# Fitting an antibody Fv to a Parcubacteria plasmid stabilization protein

An arginine stood among leucines at this site, bringing a charged, hydrogen-bonding group to an otherwise greasy stretch of helix. The target was a plasmid stabilization protein from the Parcubacteria group, or possibly one domain of it, and the binder was an antibody Fv. All structures and binding effects here were computed, and none has been tested experimentally.

Target sequence: MNVQYREKALAQLLKLSLTERKRILDKIDFFAEQEQPLDFAKRLTGHESYRFRIGNYRAIFDIEEGEIVVLLVVKREGAYRNL

Starting Fv: VH: DVQLQESGPSLVKPSQTLSLTCSVTGDSITNGFQSWIRKFPGNRLEYMGYVSHSGSADYNPSLKSRISITRDTSKNQYYLDLNSVTTEDTATYYCANNGIAYWGQGTLVTVSA VL: DIVLTQSPATLSVTPGNSVSLSCRASQSVSSMLHWYQQKSHESPRLLIKAVSYRESGIPSRFSGSGSGTDFTLSINSVETEDFGMYFCQQSYSLPLTFGGGTKLEIK

A model of the two together, with the target as the first chain:
């Protein structure tokens, strides 16, 4: 399955350390090469978007015309210290 | 918008340390990573290394024994120190924001006795 | 190190004609391949990021394509302001590396 990156996801990737960037890119490429890439994903609450989990990061994506379209690459630091 | 300006000596003697400063305006140097790149005579570009938003640095393995990239977030500046230079270190040195997007004007550094 | 091989080394073109510049990587760089223009006495200018995304302010006659190891910068209807050096750069793996460049010159 082909992988595309939207501008926001690219901007986020380009700000990461090169070690983390490579790790994320490699993992997304690995998932996309599987017979069923969505076996490695979870659907986000509310809409048709999915996520891959890659260490401390999440890649938020849609499926568009049979391609994986990555919308965001974000750290999973949704939990603040005061939780 | 974002502007980068290199400063430092234009002439350095062999075996000395080459020290350059990059001054950044228009964005914080903590918003990504800050890089040094050099262009040798003959148009060959070499990526030297970077300092990340957290202050950790990674270097080109060919340089890692003699390079240091550091920063001062209060001045919005970052620095290159290259030890034990030889004439083969003669190049135009560029600083670049986020590794690719915005480049300084470059500064020619000549290493000669 | 990932070697980026640009071809041709020099490309002579009459303004108004279209050209393609090649960049081949020694191993996959995923989508992390970027294109720069450098004119005489100027700093490199980012043209295309991540294979095909034109940087803000770059004319639409510039486009990029490719994947994995083979990448192309295309310039439709070359203008006199386009003459200069063009470099590809990978930001996939340390050390980041540049191609040797293609000189675009007037025929």
């Amino acid at each position: 399955m082909n992988v595309q990156y939207r501008e926001k996801a690219l901007a986020q990737l380009l700000k990461l350390s090169l070690t983390e960037r490579k790790r994320i890119l490699d993992k997304i490429d690995f998932f996309a090469e599987q017979e069923q890439p969505l076996d490695f994903a979870k659907r986000l609450t509310g809409h048709e978007s999915y996520r891959f989990r890659i260490g401390n990061y999440r890649a938020i994506f849609d499926i568009e015309e049979g391609e994986i379209v990555v919308l965001l690459v974000v750290k999973r630091e949704g939990a603040y210290r005061n939780l | 918008d974002v502007q980068l300006q290199e400063s430092g000596p234009s002439l350095v003697k062999p075996s000395q340390t080459l020290s350059l400063t990059c001054s950044v305006t228009g964005d914080s140097i903590t918003n990504g990573f800050q890089s040094w790149i050099r262009k040798f005579p003959g148009n060959r570009l070499e990526y030297m290394g970077y300092v990340s938003h957290s202050g950790s640095a990674d270097y080109n393995p060919s340089l890692k024994s003699r390079i240091s990239i550091t920063r001062d977030t209060s001045k919005n500046q970052y620095y290159l120190d290259l030890n034990s230079v030889t004439t083969e270190d003669t190049a135009t040195y560029y600083c670049a924001n986020n590794g690719i997007a915005y480049w300084g004007q470059g500064t020619l550094v000549t290493v000669s006795a | 190190d990932i070697v980026l091989t640009q071809s041709p080394a020099t490309l002579s073109v009459t303004p108004g004609n279209s050209v393609s510049l090649s960049c081949r990587a020694s191993q996959s760089v995923s989508s992390m391949l970027h294109w720069y223009q450098q004119k005489s006495h100027e700093s490199p200018r980012l043209l295309i990021k991540a294979v095909s995304y034109r940087e803000s302010g770059i004319p639409s006659r510039f486009s990029g394509s490719g994947s994995g190891t083979d990448f192309t910068l295309s310039i439709n209807s070359v203008e006199t302001e386009d003459f200069g050096m063009y470099f590809c750069q990978q930001s996939y793996s340390l050390p980041l590396t540049f191609g040797g460049g293609t000189k675009l010159e007037i025929k």

Residues are numbered sequentially along each chain, without an antibody numbering scheme. Binder residues are marked VH or VL.

In the starting model, target Arg21 lay against VH Phe33 and VL Met32 and hydrogen-bonded to VL Ser91. Around it were target Leu10, Leu14, Leu18 and Leu25, with Tyr5 on a strand nearby. Each variant was compared with the parent sequence, meaning the best design up to that point.

## 1. VL Ser93→Ala

The predicted verdict on VL Ser93→Ala, in CDR-L3, was essentially unchanged binding. Serine had rested against target Lys22, whereas alanine made no consistent contact. That small patch of packing apparently contributed little, and the parent sequence was kept.

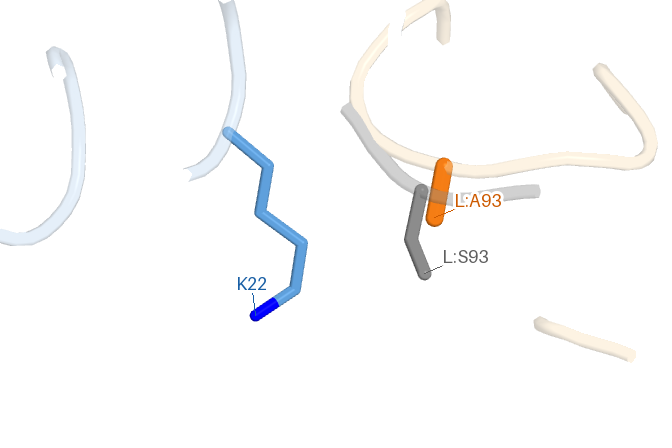
VL Ser93→Ala beside target Lys22, with the old side chain in gray, the new one in orange and the target in blue. These views use one predicted model apiece and draw its polar contacts as dashes; only those that persist from model to model count as bonds in the text.

## 2. VL Tyr92→Glu

With VL Tyr92→Glu, also in CDR-L3, predicted affinity fell far below that of the parent sequence. Tyrosine had lain against target Lys22 and Leu25 and hydrogen-bonded to Asp26. The variant could not be placed reliably, so its contacts were unknown. Losing the ring and putting a negative charge near an aspartate could both have hurt. Tyrosine stayed.

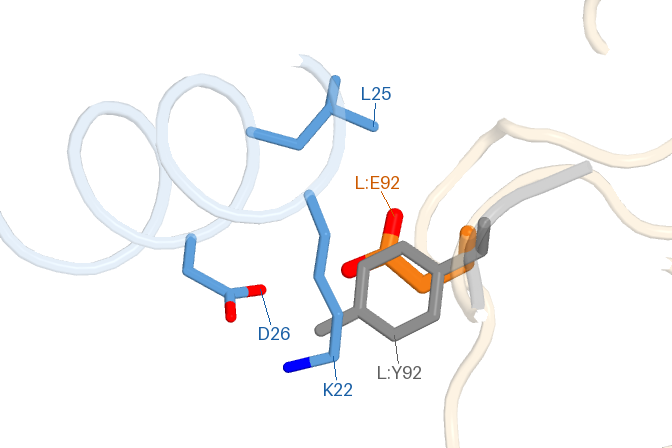
VL Tyr92→Glu, superimposed on the earlier design's pose, with target Lys22, Leu25 and Asp26.

## 3. VL Tyr53→Phe

The complex carrying VL Tyr53→Phe, in CDR-L2, was predicted to be about as tight as that of the parent sequence. Phenylalanine kept the packing on target Tyr5 and Leu10, but lost the Glu7 contact and the hydrogen bond to the Tyr5 backbone. The hydroxyl therefore seemed dispensable, although removing it gained nothing and the substitution was not adopted.

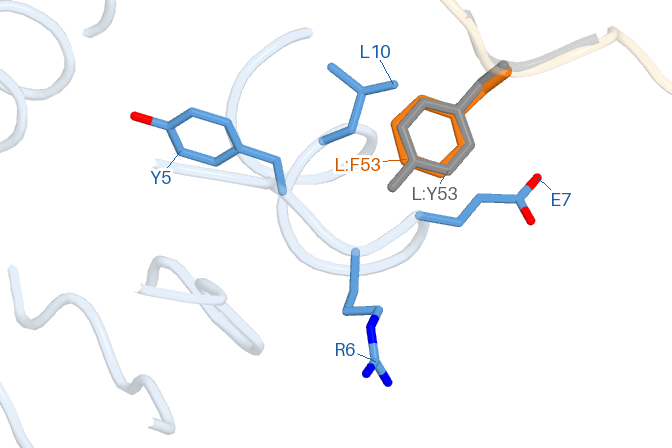
VL Tyr53→Phe with target Tyr5, Arg6, Glu7 and Leu10.

## 4. VL His34→Tyr

In the model, the CDR-L1 variant VL His34→Tyr performed worse than the parent sequence. Both side chains only grazed target Leu14. The differences lay around target Arg21, which lost its packing with VH Phe33 and VL Met32 and a hydrogen bond to VL Ser91. The larger ring may have disturbed the arginine's seat indirectly. Histidine was retained.

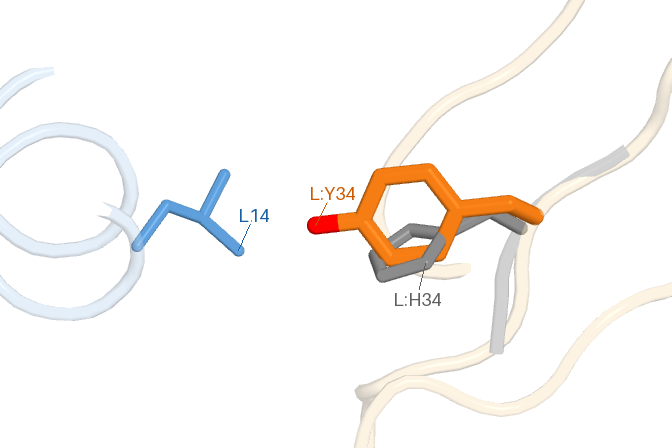
VL His34→Tyr near target Leu14.

## 5. VL Leu94→His

By the model's reckoning, VL Leu94→His, in CDR-L3, made a stronger binder, and it became the parent sequence. Histidine leaned on target Leu18 as leucine had, so the local contact did not explain the gain. Elsewhere, VL Ser31 reached target Tyr5, VL Met32 reached Leu10 and VL Lys49 reached Glu7, while VL Tyr53 left Leu10. This suggested a small adjustment in how the whole Fv sat.

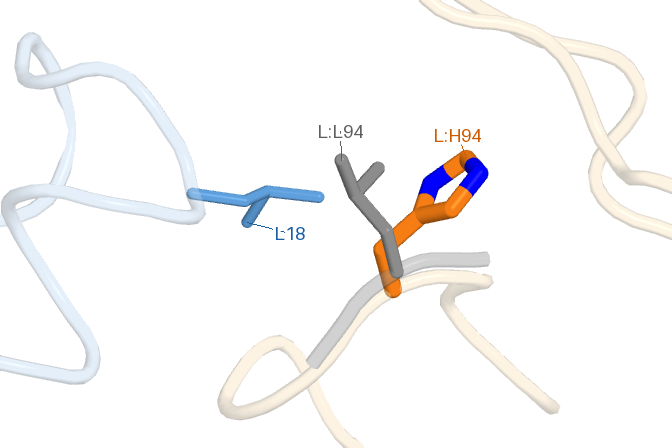
VL Leu94→His beside target Leu18.

## 6. VH Phe33→Trp

For VH Phe33→Trp, in CDR-H1, the computed verdict was reduced binding. In this parent's model, phenylalanine touched target Leu16. Tryptophan instead lay against Lys15 and made hydrogen-bonding contact with the backbone of Leu14, Lys15 and Leu16. Those additions did not account for the decline, though the bulkier indole may have fitted awkwardly against the loop. Phenylalanine remained.

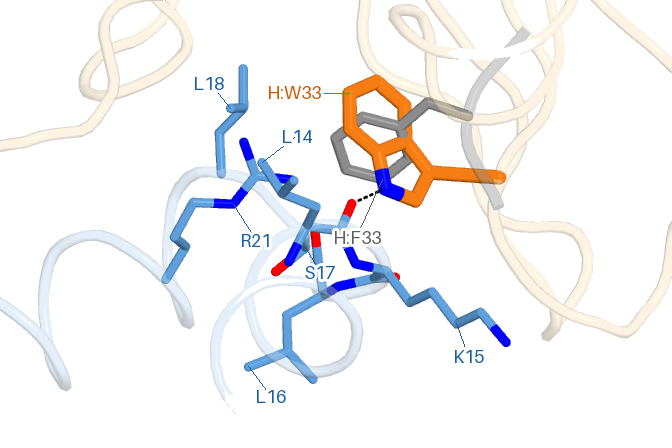
VH Phe33→Trp with target Leu14, Lys15, Leu16, Ser17, Leu18 and Arg21.

## 7. VL Leu96→Ile

VL Leu96→Ile, in CDR-L3, raised predicted affinity and was carried forward alongside VL His94. Both isomers contacted target Leu18, but with isoleucine present, VH Tyr50 gained a hydrogen bond to the Leu18 backbone. VL Tyr53 returned to target Leu10, while packing on target Tyr5 by VL Ser31 and Tyr53, and on Glu7 by VL Lys49, fell away. Branching closer to the backbone may have let Leu18 settle better between the two chains.

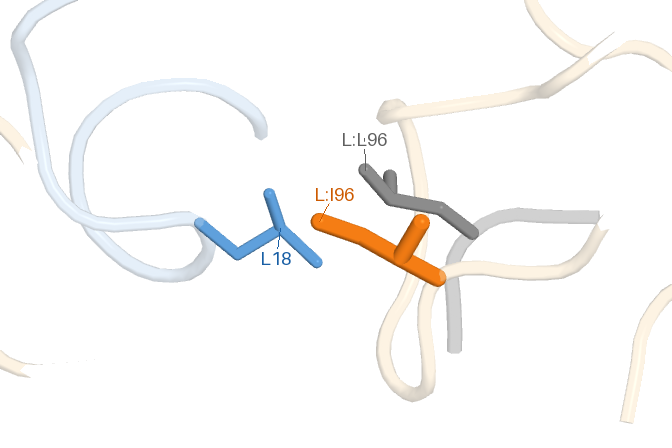
VL Leu96→Ile beside target Leu18.

## 8. VL Ser93→Ala

On the updated background, the VL Ser93→Ala complex was expected to hold about as tightly as that of the parent sequence. This time alanine preserved the contact with target Lys22, and VH Phe33 picked up target Lys15. Again the serine hydroxyl appeared to matter little, and the sequence was left unchanged.

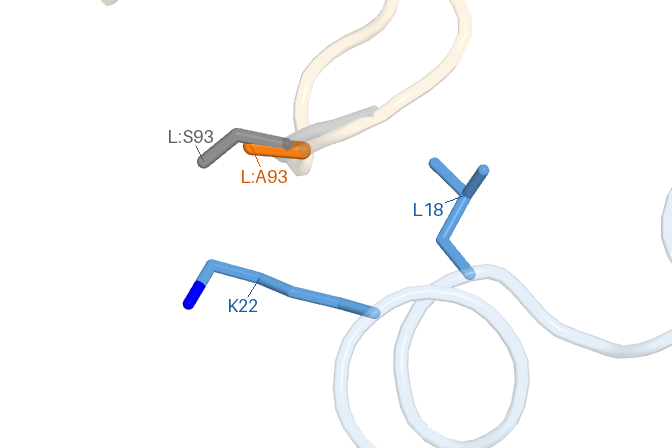
VL Ser93→Ala with target Leu18 and Lys22.

## 9. VH Tyr50→Phe

The CDR-H2 variant VH Tyr50→Phe was predicted to perform worse than the parent sequence. Tyrosine had both packed against target Leu18 and hydrogen-bonded to its backbone, whereas phenylalanine merely brushed it. VL Tyr53 also lost target Leu10, and new contacts from VL Ser30 to target Leu25 and VL Ser31 to target Tyr5 did not compensate. Unlike the hydroxyl of VL Tyr53, this one seemed to anchor its ring usefully, and it was kept.

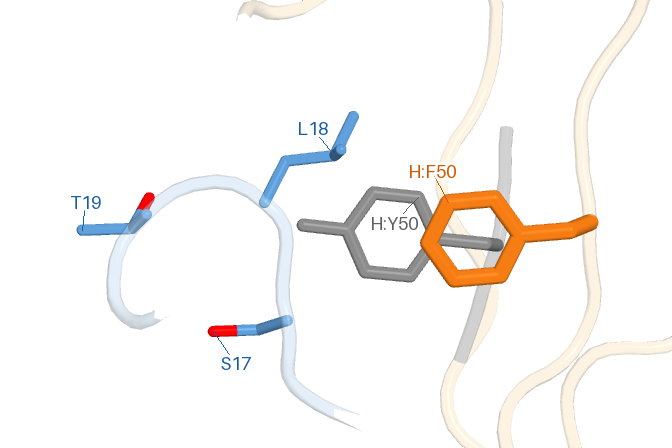
VH Tyr50→Phe with target Ser17, Leu18 and Thr19.

## 10. VL Lys49→Ser

The model judged VL Lys49→Ser, a framework substitution next to CDR-L2, a weaker binder than the parent sequence. Lysine had formed a salt bridge with target Glu7 and laid its aliphatic stem against Leu10. Serine, short and neutral, lost the bridge and scarcely reached the leucine.

VL Tyr53 shifted its hydrogen bond from the target Tyr5 backbone to Glu7, and VL Ser31 touched Tyr5. Meanwhile, VH Tyr50 lost its bond to target Leu18 and VL Ser93 left target Lys22. The cost thus seemed to spread across the interface, and lysine stayed.

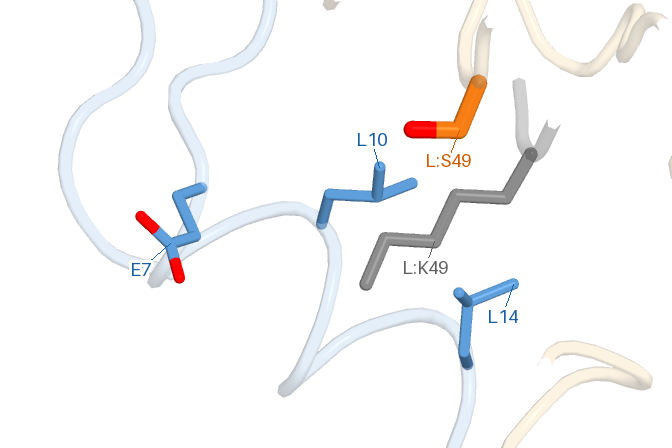
VL Lys49→Ser with target Glu7, Leu10 and Leu14.

## 11. VL Lys49→Arg

The predicted verdict on VL Lys49→Arg was reduced binding, so it was set aside. Arginine preserved the salt bridge with target Glu7 but rested on Leu14 instead of Leu10. Positive charge alone was apparently insufficient, and lysine's slimmer shape and fit against Leu10 probably counted too.

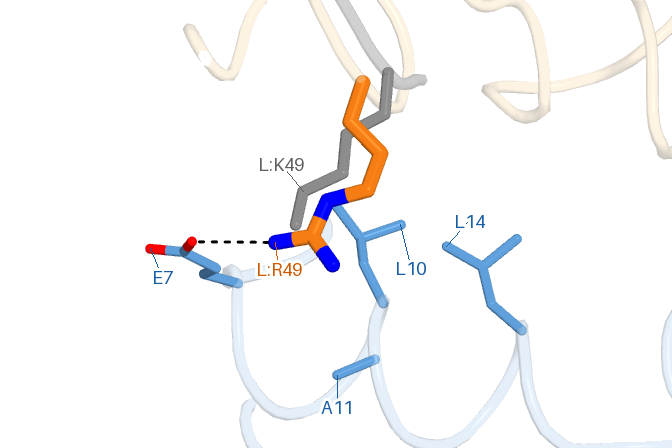
VL Lys49→Arg with target Glu7, Leu10, Ala11 and Leu14.

## 12. VL Met32→Ile

With VL Met32→Ile, in CDR-L1, computed affinity roughly matched that of the parent sequence. Isoleucine held on to target Leu25 but gave up methionine's contact with Arg21. VH Phe33 gained target Lys15 and Ser17, and VL His34 gained target Leu14, which may have balanced the loss. Methionine was retained.

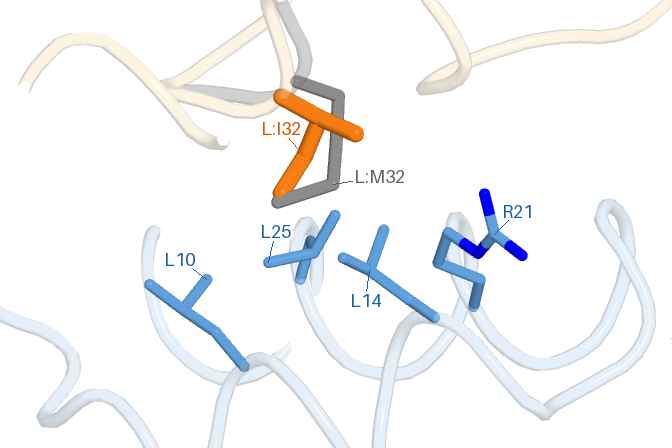
VL Met32→Ile with target Leu10, Leu14, Arg21 and Leu25.

## 13. VL Lys49→His

The VL Lys49→His complex was predicted to be less tight than that of the parent sequence, and it was dropped. Histidine, shorter and mostly uncharged, only skimmed target Glu7 and Leu14, replacing neither the salt bridge nor the Leu10 packing. VL His34 gained target Leu14 and VL Tyr53 gained Glu7, but VH Tyr50 released target Leu18 and VL Tyr92 lost packing on Asp26. As with serine and arginine, the decline coincided with poorer contact between this position and target Leu10.

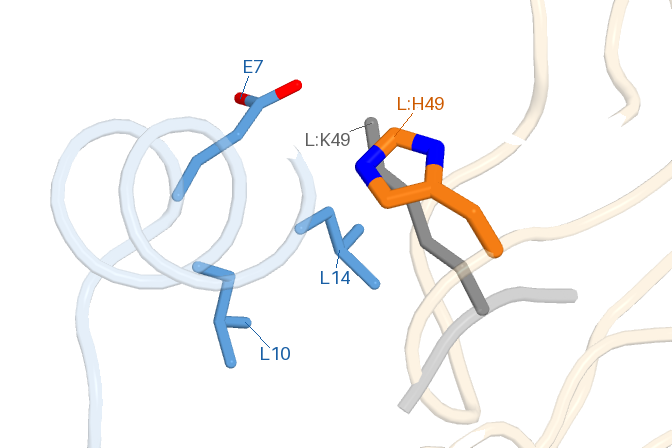
VL Lys49→His with target Glu7, Leu10 and Leu14.

## 14. VL Ser31→Ile

In the model, the CDR-L1 variant VL Ser31→Ile outperformed the parent sequence and replaced it. Serine had hardly reached target Tyr5, whereas isoleucine packed against both Tyr5 and Leu25. Its neighbor, VL Met32, also gained target Leu13 and Leu14. The larger nonpolar side chain probably covered hydrophobic surface that serine had left open.

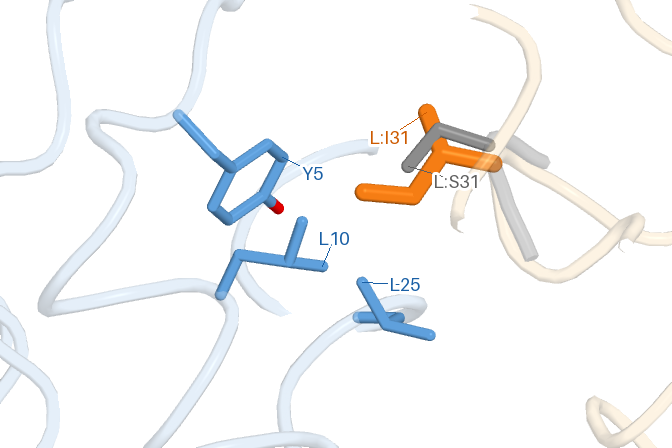
VL Ser31→Ile with target Tyr5, Leu10 and Leu25.

## 15. VH Gly99→Asn

By the model's estimate, VH Gly99→Asn, in CDR-H3, bound about as well as the parent sequence. Glycine had made no persistent contact, and asparagine reached target Leu14, but VL Ile31 lost target Leu25. A polar amide against a leucine probably offered little to begin with. Glycine stayed.

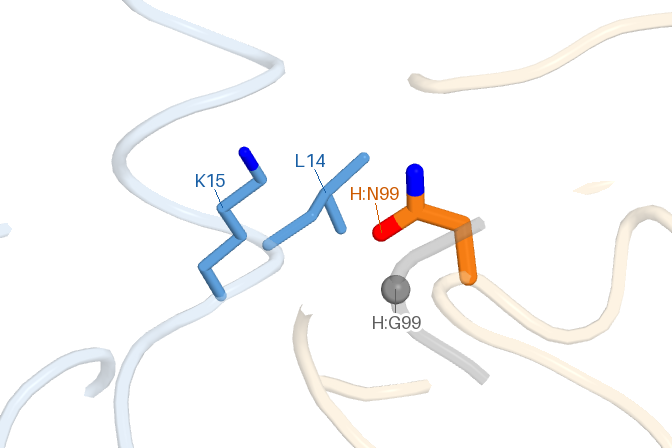
VH Gly99→Asn with target Leu14 and Lys15.

## What the predictions favor at this site

The best design was variant 14, which combined VL Ser31→Ile, Leu94→His and Leu96→Ile with an unchanged VH. It was predicted to bind far better than the starting Fv, and its interface was modeled with confidence.

Final Fv: VH: DVQLQESGPSLVKPSQTLSLTCSVTGDSITNGFQSWIRKFPGNRLEYMGYVSHSGSADYNPSLKSRISITRDTSKNQYYLDLNSVTTEDTATYYCANNGIAYWGQGTLVTVSA VL: DIVLTQSPATLSVTPGNSVSLSCRASQSVSIMLHWYQQKSHESPRLLIKAVSYRESGIPSRFSGSGSGTDFTLSINSVETEDFGMYFCQQSYSHPITFGGGTKLEIK

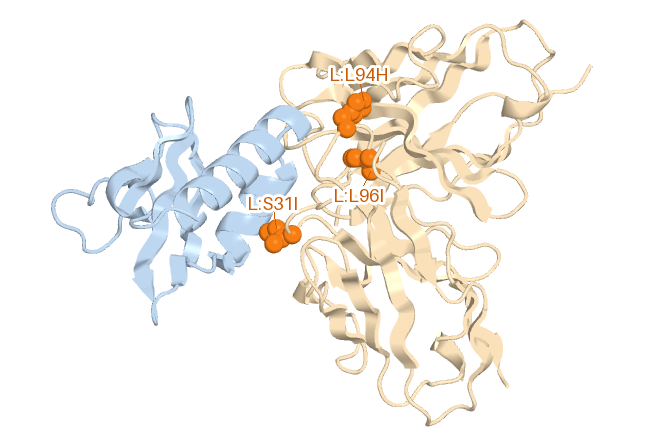
The final complex, with the target in pale blue, the binder in pale orange and the side chains that differ from the start as orange spheres.

The predictions favored nonpolar cover for the target's leucines, with a few well-placed polar contacts. Target Arg21 sat against VH Phe33 and VL Met32 and hydrogen-bonded to VL Ser91. Target Lys22, Leu25 and Asp26 were served by the ring and hydroxyl of VL Tyr92, and isoleucine at VL 31 spanned target Tyr5 and Leu25. Around target Leu18, the preferred set was isoleucine at VL 96, a hydrogen-bonding tyrosine at VH 50 and histidine at VL 94. The histidine made no steady contact in the final model, so its benefit may have been indirect.

Lysine was preferred at VL 49, where its packing on target Leu10 persisted in the final model even though the Glu7 salt bridge did not. There was latitude for alanine at VL 93, phenylalanine at VL 53, isoleucine at VL 32 and asparagine at VH 99.

The models argued most strongly against glutamate at VL 92. They also disfavored larger rings at VL 34 and VH 33, removal of the VH Tyr50 hydroxyl, and serine, arginine or histidine in place of VL Lys49.